# Side-chain swaps on a minibinder for an Aha1-like domain

Target sequence: MPLIRKFADDSSGSVVLRWCFNVSADRLWNVLTGCQTLPLWLGTHRAGNLAVGSTVKIEHAEGYICESLIERIDPATALEMSWKFPEESESKVSWILRSVPIGAELVLTHLNISVDVTTYLAGWETHLTYLESVLLGAPRSMDQFWDLYREIYESLGDSPAPLP

Starting binder sequence: MSSEEIIDAIVDLLGESTGVSPEELRRFLESFNEEELEELYEIVEEIKSGSPTRERAESVVDFFSRHGASDFRTKYKFVKIFMVLIRRAR

Computed backbone of the complex, before any changes:
Amino acid sequence: MPLIRKFADDSSGSVVLRWCFNVSADRLWNVLTGCQTLPLWLGTHRAGNLAVGSTVKIEHAEGYICESLIERIDPATALEMSWKFPEESESKVSWILRSVPIGAELVLTHLNISVDVTTYLAGWETHLTYLESVLLGAPRSMDQFWDLYREIYESLGDSPAPLP
Amino acid sequence: MSSEEIIDAIVDLLGESTGVSPEELRRFLESFNEEELEELYEIVEEIKSGSPTRERAESVVDFFSRHGASDFRTKYKFVKIFMVLIRRAR
């Protein structure tokens, strides 16, 4: 049971994805926040602790680092943080997890996006597809990232795309 | 135009706007063949002209997913750079 719902609103700069994973909330949390698993789906942890008031630095490309001030952390339940790439205004990302009968639900909310929200909607769906592959024990090759991103992005025309 | 001439033109159009050095931008562009560079140049010109943001974003995504020898992370950086440029042109 993969992606349930995705939504973007350009006028408010917001993106929301709701995704169900066939794993426990604890397992989802550990992979979501693990320094060893992050490079398999998001980027390389370079600095900072996962603690309120700490700034975490995740490198997505050589020298292209996202800085996130941790604002809330409740293990297996919630992570809220700022989101600051070079040349973008600071935005906010919220990760809310809960246990459900089939596993765990993740609601990812990204607010105050200063670039085209469709790029972030497609980007997050691509990253979460990679996260799911890690959770299932079969990590996708990063060589496939841009083909998947293109397919997702193009599917976001004026109509909702079918889920993969 | 030759690949070098196209690269020079792209660097001239973008260098002040990208936040990366002209040398880094040139190294990235050298991963493309002449036909790909011609397509990218057209994309850059349309961004500067203020063409519809969604159409230009789709062109950037399609171009970088299909072309260039650069690794995933280098493409990530430049996709992000182009998306900022598209927003600024509006």

The target is an Activator of Hsp90 ATPase homologue 1/2-like C-terminal domain-containing protein from Micrococcaceae, and the binder is a 90-residue miniprotein. Binder helix 4 lies along the target helix bearing W146, R150 and Y153. Binder helix 5 runs from the target's M142 and F145, past H60, H127 and Y64, toward T119 and E87.

Structures and outcomes here are computed rather than measured, so every verdict on binding is a prediction. Each design is built on the best design so far, and swaps always name binder residues.

## Helix 4 and the target's R150

Q: Design 1 combines E58V and S65K. E58 rests on the target's Y153, while S65 touches its W146 and hydrogen-bonds to its R150. Does the pair leave the target more firmly bound in the model?

A: No, less firmly, and the starting design stays. The model finds no reliable binding pose. Lysine may crowd and repel the target's R150, or valine may be too short for Y153, but the effects cannot be separated.

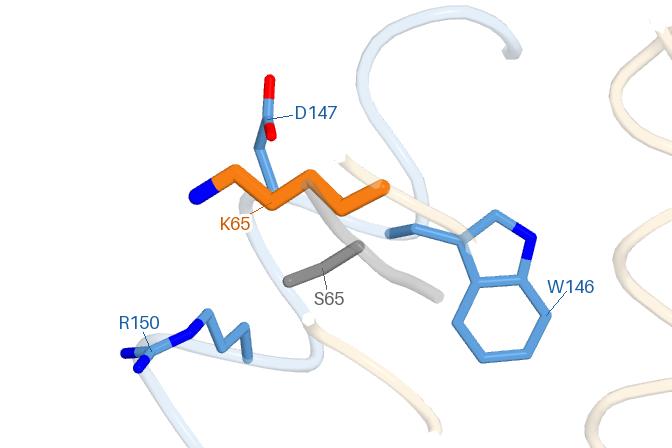
S65K beside the target's W146, D147 and R150, with the old side chain gray, the new one orange and target residues blue. The close-ups each come from a single predicted structure, whose polar contacts are dashed; some don't hold up in repeat predictions, and the text doesn't count them.

## Helix 5 and the target's aromatic residues

Q: Design 2 makes K75S, shortening a lysine that leans on the target's W146. In which direction does predicted affinity shift?

A: Neither; it is likely unchanged, and the swap is not kept. Serine still touches W146, and binder R73 gains a hydrogen bond to the target's P39 backbone. Lysine's length and charge seem dispensable here.

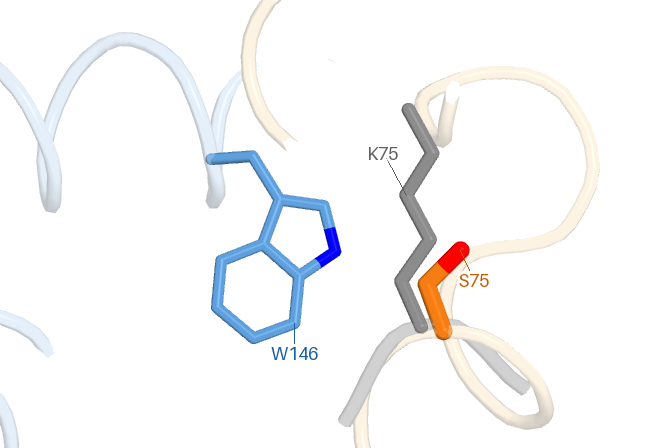
K75S next to the target's W146.

Q: Design 3 pairs R73F with K80E. R73 touches the target's A61. K80 lies against the target's Y64 and F85, hydrogen-bonds to Y120 and forms a salt bridge with E88. Is this predicted to be a worse binder?

A: Yes, far worse, with no dependable pose. Glutamate at 80 would face the target's E88 with a like charge, a plausible cause, though losing arginine at 73 may also matter.

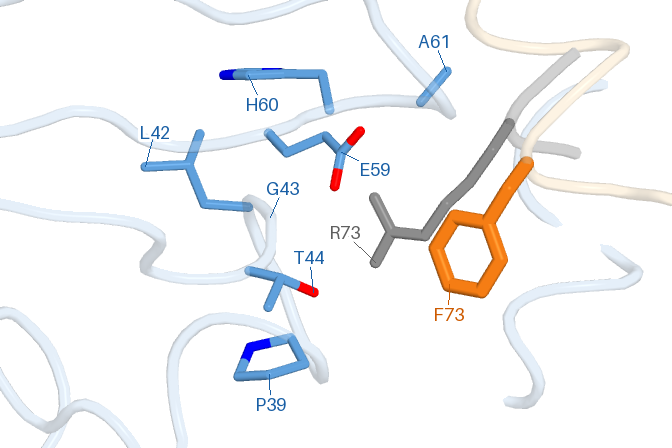
R73F with the target's P39, T44, H60, A61 and their neighbours.

Q: Design 4 combines Y76F with K80E, again replacing the lysine paired with the target's E88. Y76 sits among the target's H60, H127, F145 and W146, hydrogen-bonding to both histidines. Is the modelled grip firmer?

A: No, it is much weaker, and the placement becomes uncertain. Phenylalanine keeps the ring but lacks the hydroxyl that bonds to the histidines. With the charge reversal also present, the hydroxyl's own worth remains unknown.

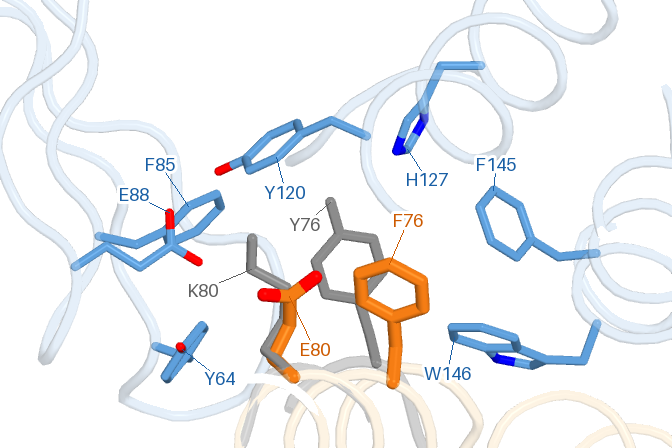
Y76F and K80E laid onto the earlier design's pose, with the target's Y64, F85, E88, Y120, H127, F145 and W146.

## Helix 4 along Y153 and R150

Q: Design 5 makes A57D, at an alanine that only grazes the target's Y153. Which way does predicted affinity move?

A: Downward, and no convincing pose emerges. A carboxylate in this spot may give up water without finding a partner.

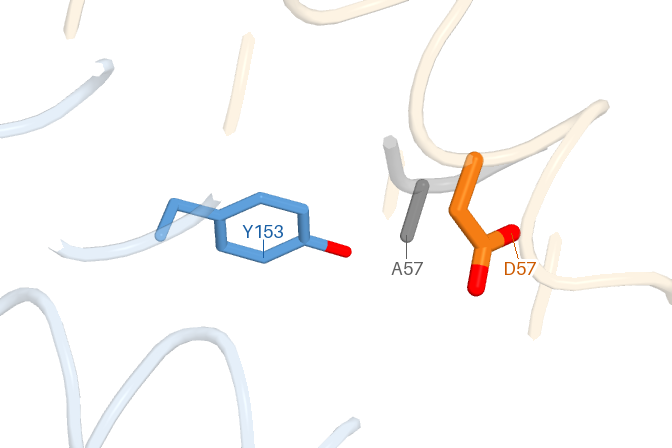
A57D near the target's Y153.

Q: Design 6 makes S65A. The serine contacts the target's W146 and R150, hydrogen-bonding to the latter. Is the result a worse binder in the model?

A: No, it is predicted to bind better and becomes the best design so far. Alanine keeps contact with both residues, and the target's R150 now forms a salt bridge with binder D62. A small, nonpolar, helix-favoring residue probably suits this spot better than a hydroxyl does.

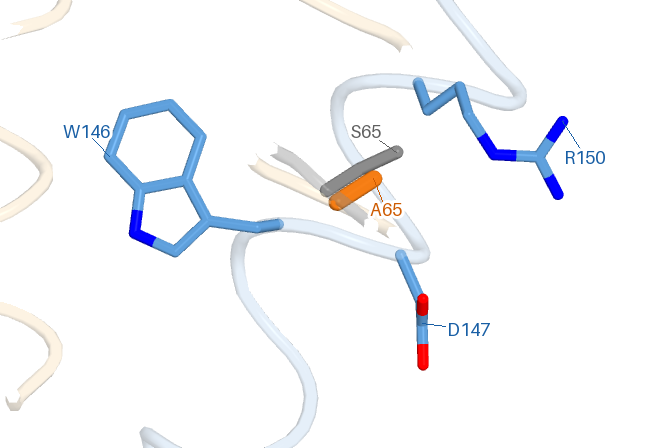
S65A with the target's W146, D147 and R150.

Q: Design 7 adds E58Q to the binder carrying S65A, neutralizing the glutamate that rests on the target's Y153. Is the target predicted to be held more firmly?

A: No, about as firmly, so E58 stays. Glutamine still lies on Y153, suggesting that the charge matters little. Binder D62 loses its salt bridge to the target's R150, so that bridge may not be the whole explanation for design 6.

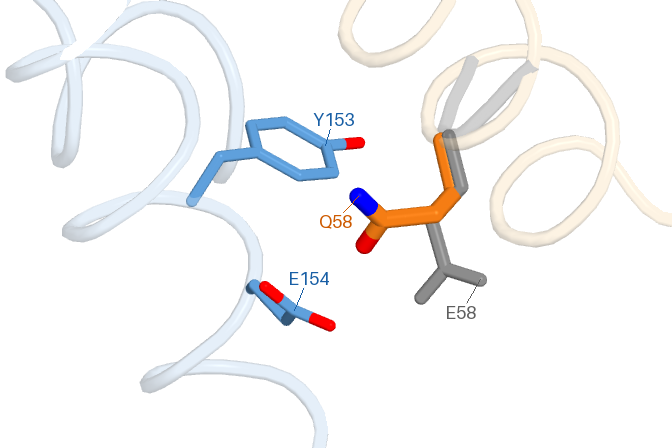
E58Q beside the target's Y153 and E154.

Q: Design 8 makes E58D, shortening the same glutamate on the target's Y153 by one carbon. What happens to predicted affinity?

A: It drops sharply, and the model cannot settle on a pose. Since glutamine is tolerated, reach probably matters more than charge. Aspartate offers less surface to the ring and is also less favorable in a helix.

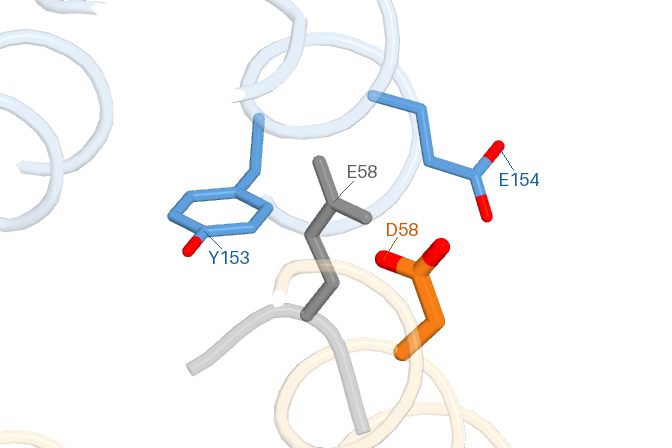
E58D beside the target's Y153 and E154.

## Both helices, from W146 to E87

Q: Design 9 combines F64Y and K80P. Binder F64 just brushes the target's W146, while K80 engages the target's Y64, F85, E88 and Y120. Is this expected to be a worse binder?

A: Yes, much worse, without a trustworthy pose. Proline removes the lysine's interactions and probably distorts helix 5. Any separate effect of F64Y is hidden.

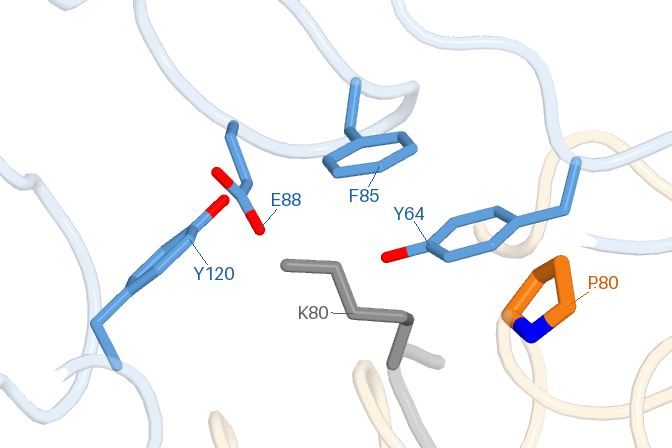
K80P among the target's Y64, F85, E88 and Y120.

Q: Design 10 pairs R73V with V84I. In the best design so far, R73 touches the target's A61 and hydrogen-bonds to the backbone of P39, L42 and H60. V84 meets the target's E87. Does the model predict a firmer hold?

A: No, a far weaker one, with the pose unresolved. Valine cannot supply arginine's hydrogen bonds, which seems the likelier cause, although the extra bulk at 84 is not tested alone.

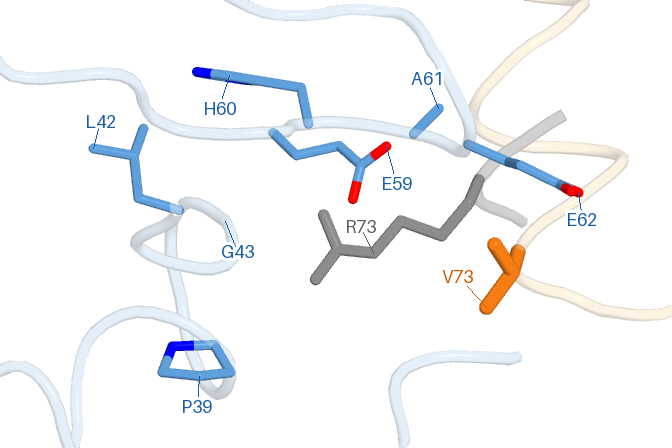
R73V near the target's P39, L42, H60, A61 and surrounding residues.

Q: Design 11 combines Y76H and V84R. Y76 bonds to the target's H60 and H127 beside F145 and W146, and V84 contacts the target's E87. Where does predicted affinity go?

A: Steeply downward, and no reliable pose is found. Histidine may be too short to replace tyrosine's bonds. Arginine could in principle pair with the target's E87, but it also adds positive charge near binder K80, R87 and R88. Either swap could be responsible.

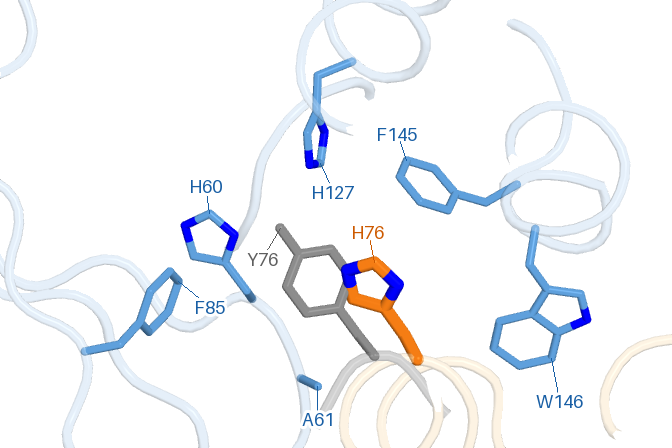
Y76H among the target's H60, A61, F85, H127, F145 and W146.

Q: Design 12 makes F64W alone, enlarging a ring that has only glancing contact with the target's W146. Does this give a worse binder in the model?

A: Yes, far worse, with no clear placement. So slight a contact does not explain the loss. The larger ring may disturb the binder's own packing or crowd the interface.

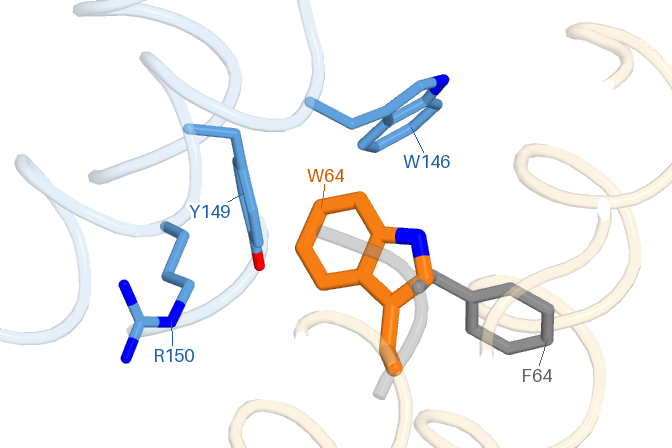
F64W near the target's W146, Y149 and R150.

## Around the target's T119

Q: Design 13 makes A57R, lengthening the alanine at the edge of the target's Y153. Is the target bound more firmly in the prediction?

A: No, less firmly. Yet arginine lies against the target's D116 and Y153, with a salt bridge to the first and a hydrogen bond to the second. These contacts do not explain the decline. As aspartate also loses, the position may prefer a small, uncharged residue.

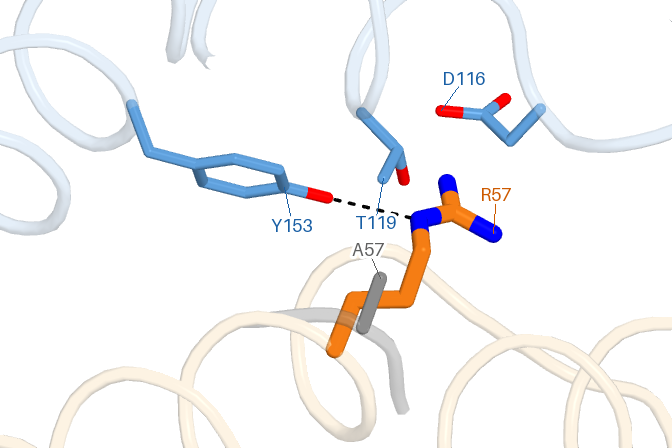
A57R with the target's D116, T119 and Y153.

Q: Design 14 makes M83F, replacing a methionine that rests on the target's T119. How does predicted affinity shift?

A: Upward, and M83F joins S65A in the best design so far. Phenylalanine keeps the T119 contact and also reaches the target's Y149. A broad, rigid ring probably fills this space better than a flexible methionine.

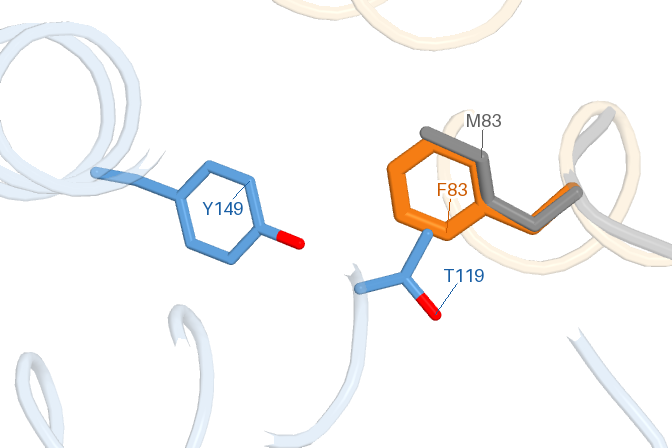
M83F beside the target's T119 and Y149.

## The target helix from M142 to E154

Q: Design 15 combines G19D and F72I. G19, in a loop, lightly touches the target's E87. F72 nestles against the target's M142, F145 and W146, and its backbone hydrogen-bonds to W146. Is the predicted binding worse?

A: Yes, far worse, and the pose is in doubt. Aspartate brings negative charge near the target's E87, while isoleucine removes a ring from an aromatic patch. Both may contribute.

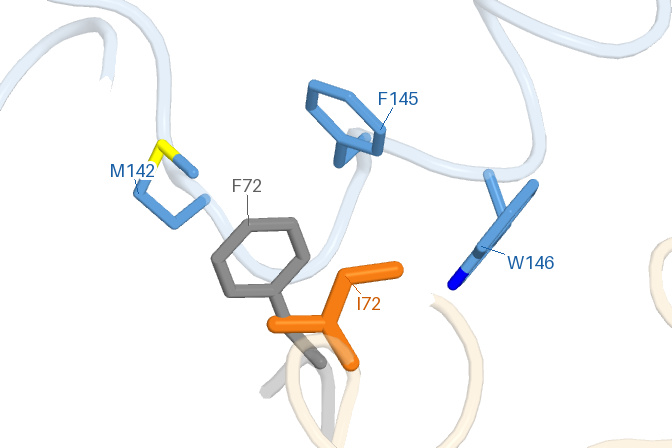
F72I against the target's M142, F145 and W146.

Q: Design 16 makes F72L alone, at the same ring on the target's M142, F145 and W146. Does the model show a firmer grip?

A: No, a much looser one, again without a dependable pose. Leucine is hydrophobic too, so the patch apparently needs the size or flat face of an aromatic ring.

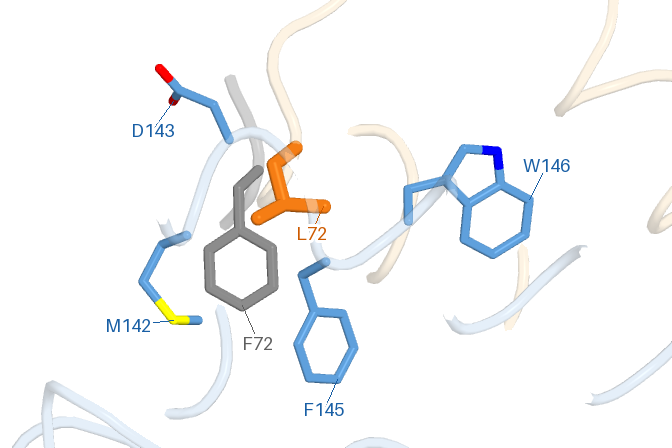
F72L with the target's M142, D143, F145 and W146.

Q: Design 17 pairs E58F with F72Y. E58 now touches the target's Y153 and E154, and F72 sits on its M142, F145 and W146. In which direction does predicted affinity move?

A: Upward, and both swaps are carried forward. F58 spreads over the target's R150, Y153 and E154. Y72 stays against M142 and F145 and keeps the backbone bond to W146, though it no longer packs against that residue. Binder R54 gains a hydrogen bond to the target's L156 backbone, and the like-charge approach between binder D62 and the target's E154 disappears. Broader coverage at 58 and a preserved ring at 72 plausibly suit the site, but neither swap can be credited alone.

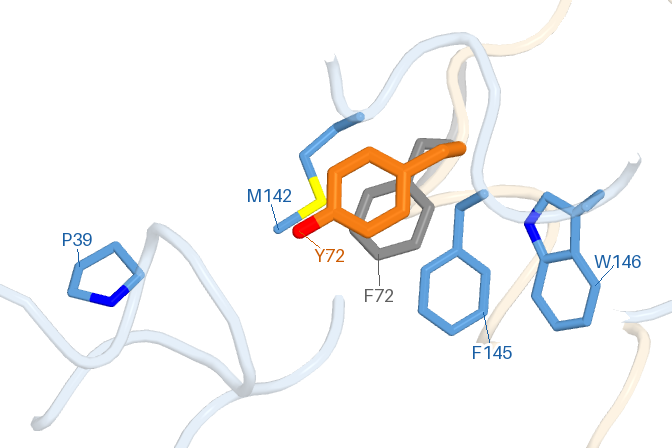
F72Y with the target's P39, M142, F145 and W146.

Q: Design 18 makes R66E, reversing a positive charge that sits close to the target's R150. Is this binder predicted to be worse?

A: No, about the same, so R66 stays. Glutamate forms a salt bridge with R150, and binder R54 gains contact with the target's Y153. The bridge may add little because R150 already has a partner in binder D62.

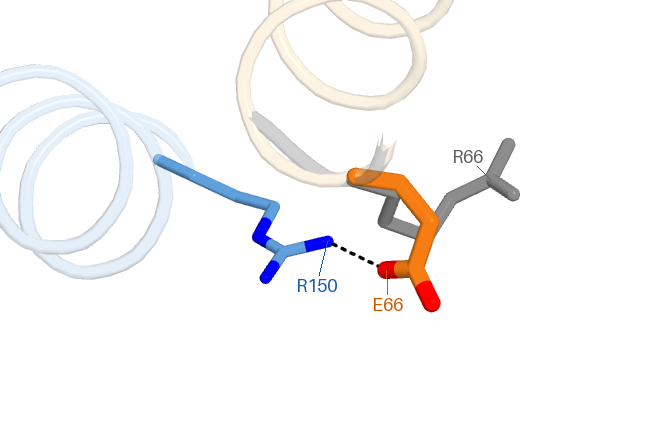
R66E beside the target's R150.

## What the target wants

The best design overall is design 17, carrying E58F, S65A, F72Y and M83F. Its modelled interface is confident, and it is predicted to bind far better than the start.

Final binder sequence: MSSEEIIDAIVDLLGESTGVSPEELRRFLESFNEEELEELYEIVEEIKSGSPTRERAFSVVDFFARHGASDYRTKYKFVKIFFVLIRRAR

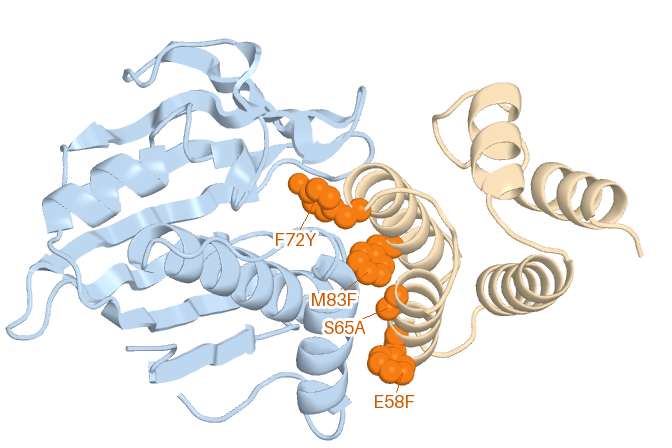
The final complex, with the target pale blue, the binder pale orange and side chains that differ from the start as orange spheres.

On helix 5, the predictions favor an aromatic ring at 72 against the target's M142 and F145, and phenylalanine at 83 against T119 and Y149. They also favor keeping binder Y76 at the target's histidines, K80 at its E88, and R73 near its T44 and A61, although these three are changed only in paired swaps. Position 75 tolerates serine.

On helix 4, they favor alanine at 57 and 65, the original phenylalanine at 64, and a side chain at 58 long enough to cover the target's Y153, with phenylalanine in the best design.

The predictions argue against aliphatic residues at 72, aspartate at 58, charged residues at 57, tryptophan at 64, and probably glutamate or proline at 80. An added salt bridge is no guarantee of better predicted binding: the modelled gains here come with nonpolar side chains that fit the target's aromatic surface.